# Reading a nanobody interface with a FeoA-like domain

The starting design is a 120-residue nanobody that sets its framework face and CDR loops against a ferrous iron transporter FeoA-like domain-containing protein from Methanosarcinaceae. Every structure and binding effect here is computed, not measured.

Target sequence: MIAENSHLSLNPSLKTTTLSSMEPKKAGKISHLETKNTGILQKLIAMGILPGMPVTLLRRSPSYLFEVDQTRYAVDREIANHIYVSY

Starting nanobody: EVQLVESGGGLVQPGGSLRLSCAASGFTISDSRLHWVRQAPGKGLEWIGRIKPDGDIAYAPSLKSLVTISRDNSKNTLYLQMNSLRAEDTATYYCVRQVDVPGGYVLWHWGQGTTVTVSS

Folding the sequences together gives this model.
């Protein structure tokens, strides 16, 4: 009976995307930060947003509200595009 | 004046263990969220974990089995115990204080770092 209840519902490739494209309410981790804009990179580091930390996007509007290690942040899309996440 | 001074780095052989210390002054360590962060040569920063004022500890999943964070409030000192060290653990290790500022800002106050080299 049970056909191969394969892991088709589990896409095995890890999704790496920007925070702005992350699925809300999913648990992920910060994989890396965009380094081309040194000003935004320094702002992210100063805010305590670093690779390896757990992240969840809570909502996208009116700003990107997300949680990194239980600290909530709200940023615009430009900054959210500099944070890469995997889940 | 707030200061964080890391120590205990040095040369260690693969498979070895090392305990890093972070002596804090100008604030009481049990009042702040404190982080360990590292940077391998030529690489970016990597978060290791943190301890909250209430004693709650979290680790980066990839490092959870390697490291243990603790503190001694009577010495105002944060510790990072590292076990089963490998060459990839060679890095400068930083102690960082997180300050939640009224108005919703968060500030990170960094120590100078201590260097760990894992090499035969």
């Amino acid at each position: 009976m049970i056909a191969e209840n394969s892991h088709l519902s589990l896409n095995p490739s890890l999704k790496t995307t920007t925070l702005s494209s992350m699925e809300p309410k999913k648990a992920g981790k910060i994989s890396h930060l965009e380094t081309k804009n040194t000003g935004i990179l320094q702002k992210l580091i100063a805010m305590g947003i670093l690779p390896g930390m757990p992240v969840t996007l809570l909502r996208r509007s009116p700003s990107y509200l997300f949680e990194v290690d239980q600290t909530r942040y709200a940023v615009d899309r430009e900054i959210a595009n500099h944070i890469y996440v995997s889940y | 004046e707030v200061q964080l001074v890391e120590s205990g780095g040095g040369l260690v052989q693969p498979g070895g263990s090392l305990r890093l210390s972070c002596a804090a002054s100008g604030f009481t360590i049990s009042d702040s969220r404190l982080h360990w962060v590292r940077q391998a040569p030529g690489k970016g920063l990597e978060w290791i974990g943190r301890i909250k004022p209430d004693g709650d500890i979290a680790y980066a999943p990839s490092l959870k089995s390697l490291v243990t964070i603790s503190r001694d409030n009577s010495k105002n000192t944060l510790y990072l115990q590292m076990n089963s060290l490998r060459a990839e653990d060679t890095a400068t290790y930083y102690c960082v204080r997180q300050v939640d500022v009224p108005g919703g800002y968060v500030l990170w106050h960094w120590g100078q770092g201590t260097t760990v080299t894992v090499s035969s």

Numbering runs sequentially along each chain and follows no antibody scheme. Framework residues V37, L45 and W47 gather around the target's L50. L45 also meets target I45, while W47 lies against target M53, P54 and D69 and shares a backbone hydrogen bond with target P51. From CDR3, W108 covers target G48 and L50.

On the polar side, the binder's R33 and R50 form salt bridges with target D69, while its K52 and Q98 hydrogen-bond to target Q70 and T71, respectively.

Each step mutates the template, meaning the best nanobody so far.

## 1. A58N

A58, in CDR2, just grazes target D69. Should we expect A58N to boost binding?

No, expect a decline, so the template stays. The variant has no reliable pose, and alanine's faint contact does not explain the loss.

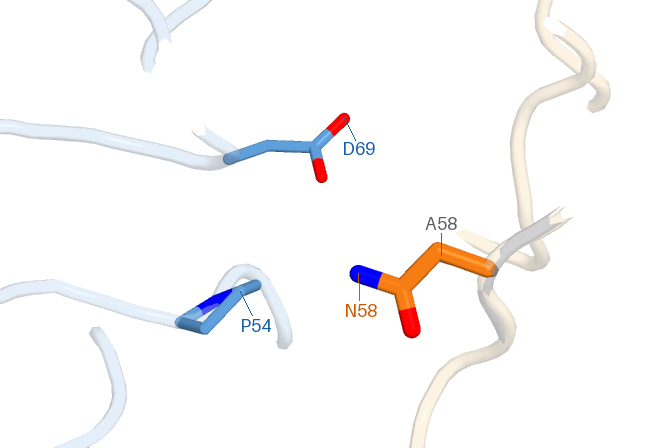
A58N overlaid on the template's pose, with the old side chain gray, the new one orange and target P54 and D69 blue. Dashes in these pictures mark polar contacts in a single prediction; some don't hold up in repeat predictions, and the text doesn't count them.

## 2. L34M and K52N

L34, in CDR1, has no lasting target contact; K52, in CDR2, hydrogen-bonds to target Q70. Does binding get worse or better with L34M and K52N?

Better, most likely, and this variant becomes the template. N52 keeps the bond to target Q70, which the binder's R33 and R50 now also engage. M34 makes no regular contact. The shorter, neutral asparagine may let the arginines approach, but neither mutation can be credited alone.

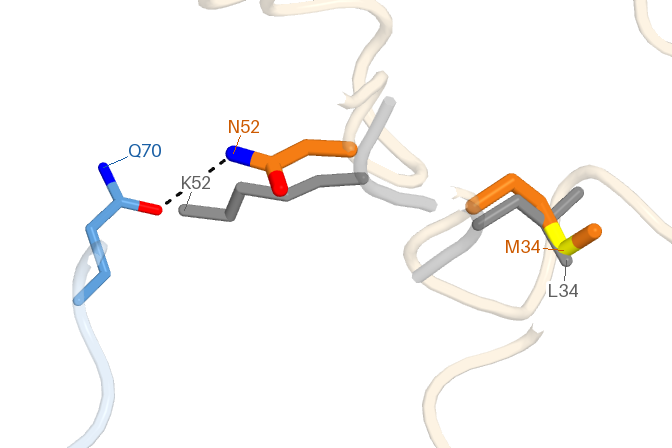
L34M and K52N, shown with target Q70.

## 3. W108F

W108 now rests on target G48, L50 and M53. Does W108F disrupt association with the target?

Yes, severe disruption is predicted, and W108 stays. No dependable pose emerges. In this template, the smaller ring may cover too little of the hydrophobic patch to anchor CDR3.

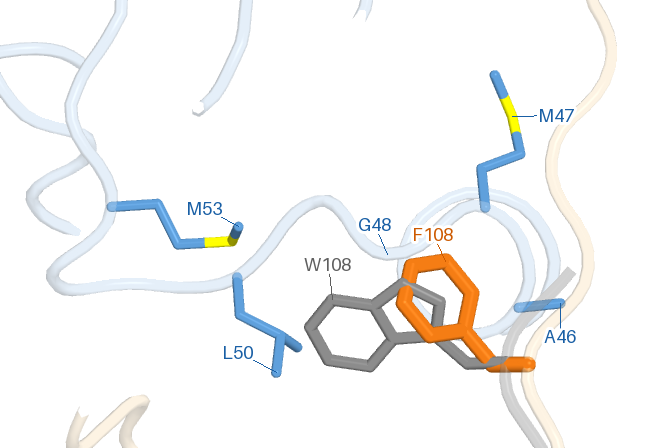
W108F overlaid on the template's pose beside target G48, L50 and M53.

## 4. R33W

R33, in CDR1, makes a salt bridge with target D69 and hydrogen-bonds to its backbone and to target Q70. Any binding penalty from R33W?

Yes, a large predicted penalty, so the mutation is dropped. The variant cannot be placed with confidence. A bulky, rigid indole probably fits poorly against this polar loop.

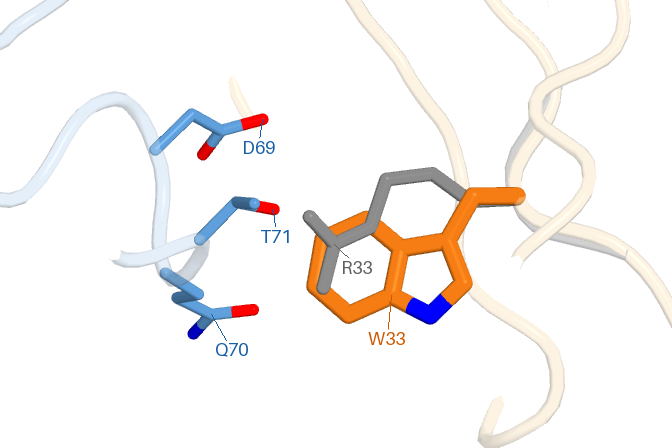
R33W overlaid on the template's pose beside target D69, Q70 and T71.

## 5. R50Y

R50, in CDR2, lies against target D69, pairs with its charge and hydrogen-bonds to target Q70. Does R50Y make the association less stable?

Yes, it is predicted to be far less stable, and R50 stays. The pose is uncertain, but tyrosine cannot form the salt bridge, a likely cause of the loss.

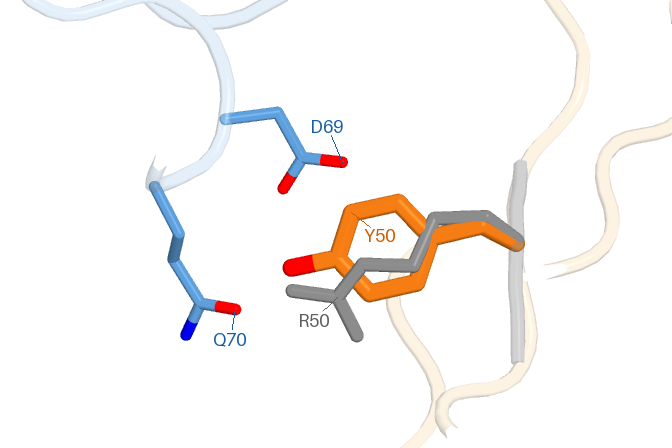
R50Y overlaid on the template's pose beside target D69 and Q70.

## 6. V106M and W108L

In CDR3, V106 touches target Y73, and W108 covers target G48, L50 and M53. Do V106M and W108L impair binding?

Yes, predicted binding is badly impaired, and neither is kept. No convincing arrangement emerges. Leucine offers less surface than tryptophan and methionine is more flexible than valine, so either could loosen the loop's packing.

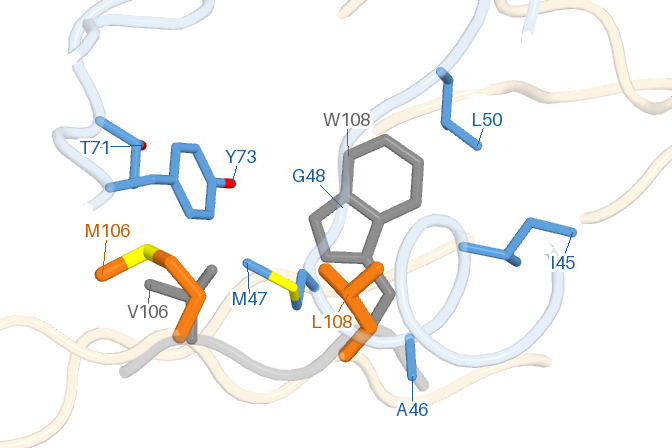
V106M and W108L with target G48, L50, T71 and Y73.

## 7. R50S

The binder's R50 engages target D69 and Q70. Should we expect the much smaller side chain of R50S to boost binding?

No, expect a steep decline; the template stands. Again the pose is unresolved. With both a large and a small neutral replacement faring badly, arginine's charge and reach seem to be what matter.

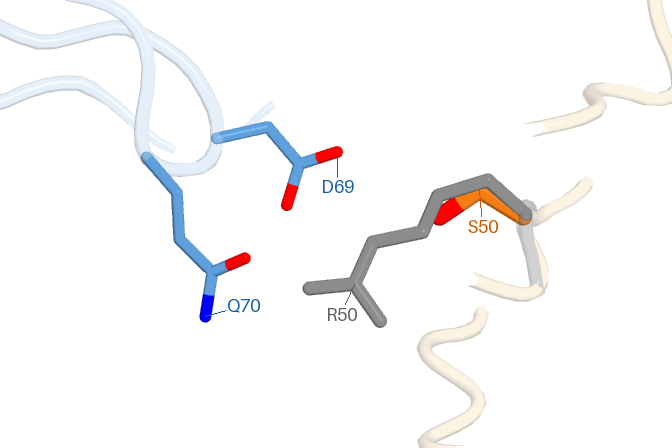
R50S overlaid on the template's pose beside target D69 and Q70.

## 8. Q98L and W108D

Q98, in CDR3, hydrogen-bonds to target T71, while W108 sits on the patch around target L50. Is binding worse or better with Q98L and W108D?

Much worse, most likely, so both are set aside. The variant has no trustworthy pose. Leucine gives up a hydrogen-bonding side chain and aspartate brings charge to a nonpolar surface, but their effects cannot be separated.

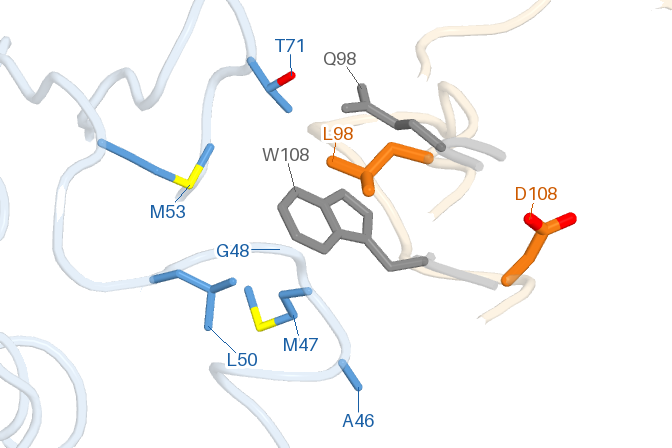
Q98L and W108D overlaid on the template's pose beside target G48, L50, M53 and T71.

## 9. N52Q

The binder's N52 hydrogen-bonds to target Q70. Does N52Q, one methylene longer, disrupt association?

Yes, modelled association weakens, and N52 stays. Q52 still bonds to target Q70, but the binder's R33 and R50 no longer do, and R33 picks up target T71. Those arginine bonds to Q70 were also absent with lysine here, suggesting that a short side chain leaves room for them.

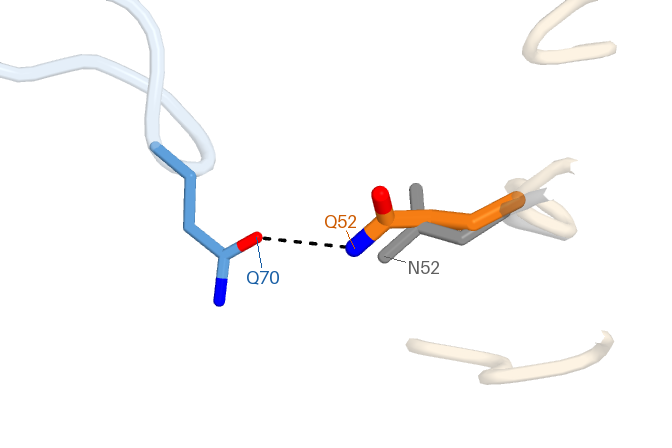
N52Q with target Q70.

## 10. V106P

The binder's V106 leans on target Y73. Any binding penalty from V106P?

None; it is a predicted bonus, and the variant becomes the template. P106 contacts target T71 and Y73, and its neighbor Y105 now settles against target M47 and Y73. Proline restricts the backbone, plausibly holding CDR3 in a shape that presents both rings.

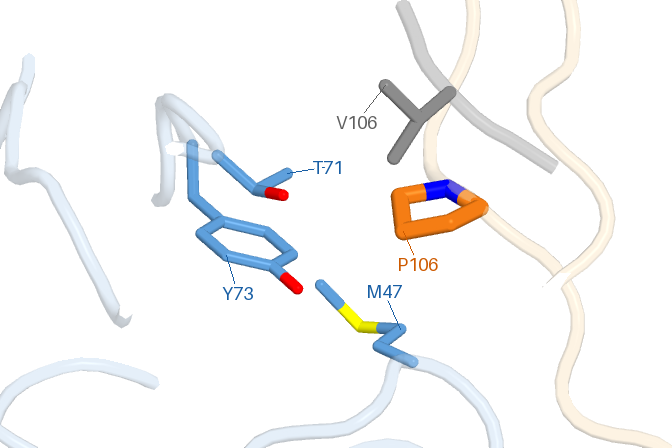
V106P with target M47, T71 and Y73.

## 11. P106W

The template's P106 nestles against target T71 and Y73. Does P106W make the association less stable?

Yes, computed stability falls sharply, so proline remains. No pose is secure enough to read contacts from. Tryptophan may crowd the site while also releasing the backbone restraint.

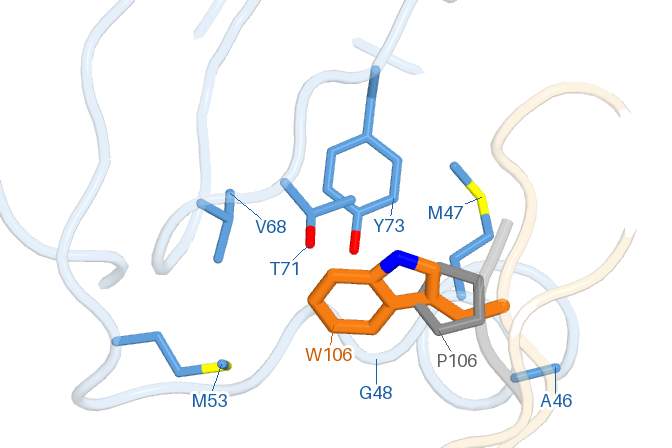
P106W with target M47, M53, V68, T71 and Y73.

## 12. L107Q

L107, in CDR3, only brushes target A46. Does L107Q impair binding?

No, it improves predicted binding and joins the template. Q107 has no persistent target contact, so contacts do not explain the gain. A polar side chain may simply suit a position that buries little against the target.

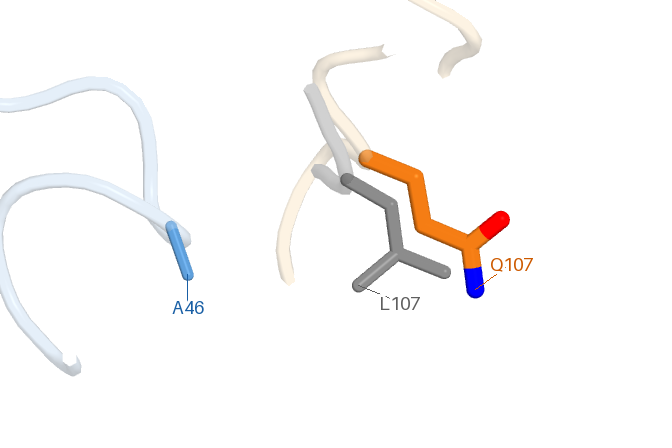
L107Q with target A46.

## 13. W108A

The binder's W108 still spans target G48, L50 and M53. Should we expect W108A to boost binding?

No, expect a large decline; tryptophan stays. A108 makes a backbone hydrogen bond with target A46, and the binder's Q98 regains a bond to target T71. These apparently cannot repay the loss of the ring's hydrophobic packing.

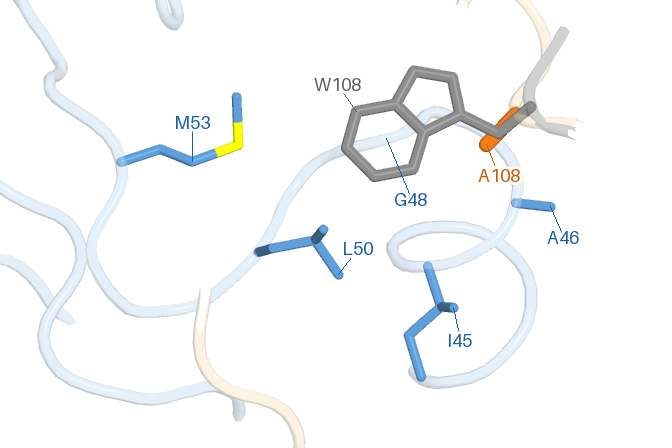
W108A with target A46, G48, L50 and M53.

## 14. R33S

The binder's R33 holds target D69 by salt bridge and backbone hydrogen bond, and also bonds to target Q70. Does binding get worse or better with R33S?

Most likely neither, and the template is unchanged. S33 only skims target Q70. The binder's W110 gains contact with target L50, while its W47, R50 and P106 lose packing against target G52, D69 and Y73, respectively. Arginine's charge thus looks dispensable in this template, and the penalty in step 4 more likely came from bulk.

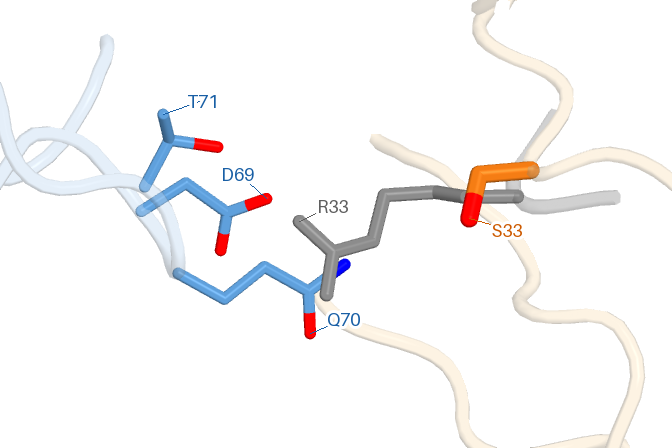
R33S with target D69, Q70 and T71.

## 15. W108F

W108 covers target G48, L50 and M53 as in step 3, but its loop now carries P106 and Q107. Does W108F disrupt association here?

No, predicted association is about the same, and the template keeps W108. F108 rests on target G48 and L50 and shares a backbone hydrogen bond with target A46. The binder's W110 gains contact with target I45 and L50, while its L45 leaves target L50. The revised CDR3 may provide enough support to tolerate a smaller ring, so a mutation's effect can depend on its neighbors.

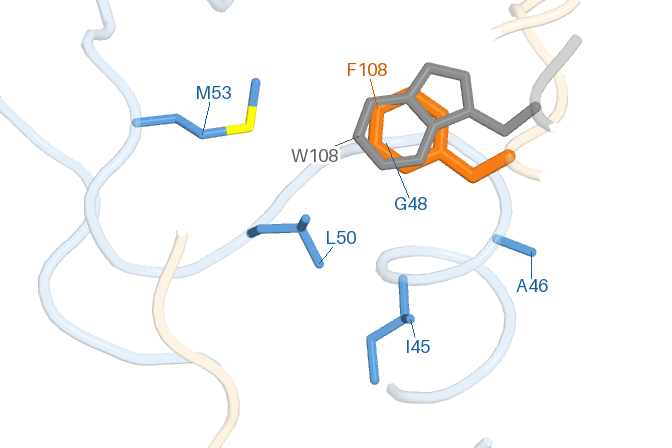
W108F with target I45, A46, G48, L50 and M53.

## 16. Y105S and P106V

In CDR3, Y105 lies against target M47 and Y73, and P106 against target T71 and Y73. Any binding penalty from Y105S with P106V?

Yes, a penalty is predicted, and neither is kept. S105 has no sustained contact, and V106 packs only against target T71, so both positions lose target Y73. The missing aromatic ring, the freer backbone or both could be responsible.

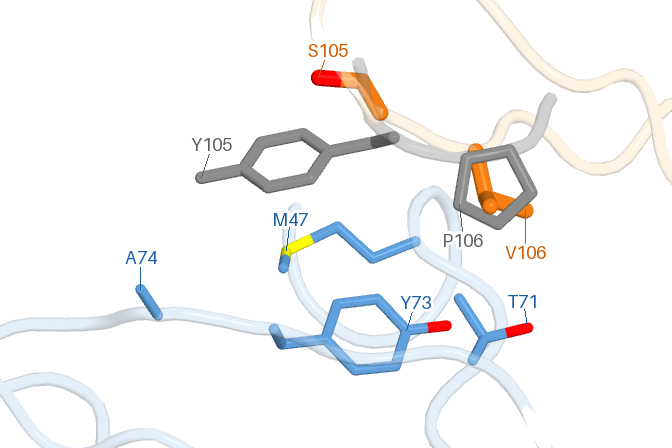
Y105S and P106V with target M47, T71 and Y73.

## What this target wants

The best design in the series is the template from step 12, carrying L34M, K52N, V106P and L107Q. Its predicted binding is far better than the start's, and its interface is modelled with confidence.

Final nanobody: EVQLVESGGGLVQPGGSLRLSCAASGFTISDSRMHWVRQAPGKGLEWIGRINPDGDIAYAPSLKSLVTISRDNSKNTLYLQMNSLRAEDTATYYCVRQVDVPGGYPQWHWGQGTTVTVSS

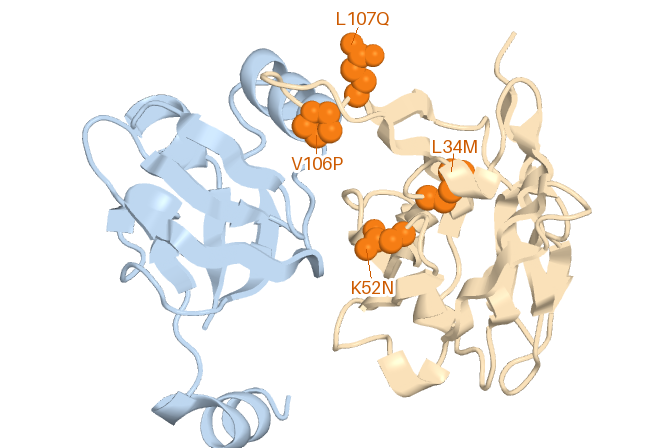
The final complex, with the target pale blue, the binder pale orange and side chains that differ from the start as orange spheres.

The predictions favor hydrophobic cover around target L50. The binder's V37, L45 and W47 supply part of it, though they are never varied. Position 108 completes it and prefers an aromatic ring: tryptophan is the safer choice, phenylalanine is tolerated only with the later CDR3, and alanine costs heavily.

Facing target D69 and Q70, they favor arginine at binder position 50 and a short asparagine at 52. Position 33 accepts arginine or serine. Facing target M47, T71 and Y73, they favor proline at binder position 106 with Y105 beside it, and glutamine over leucine at 107.

The predictions argue against neutral replacements for R50, a longer side chain at 52, asparagine at 58, and tryptophan at either 33 or 106.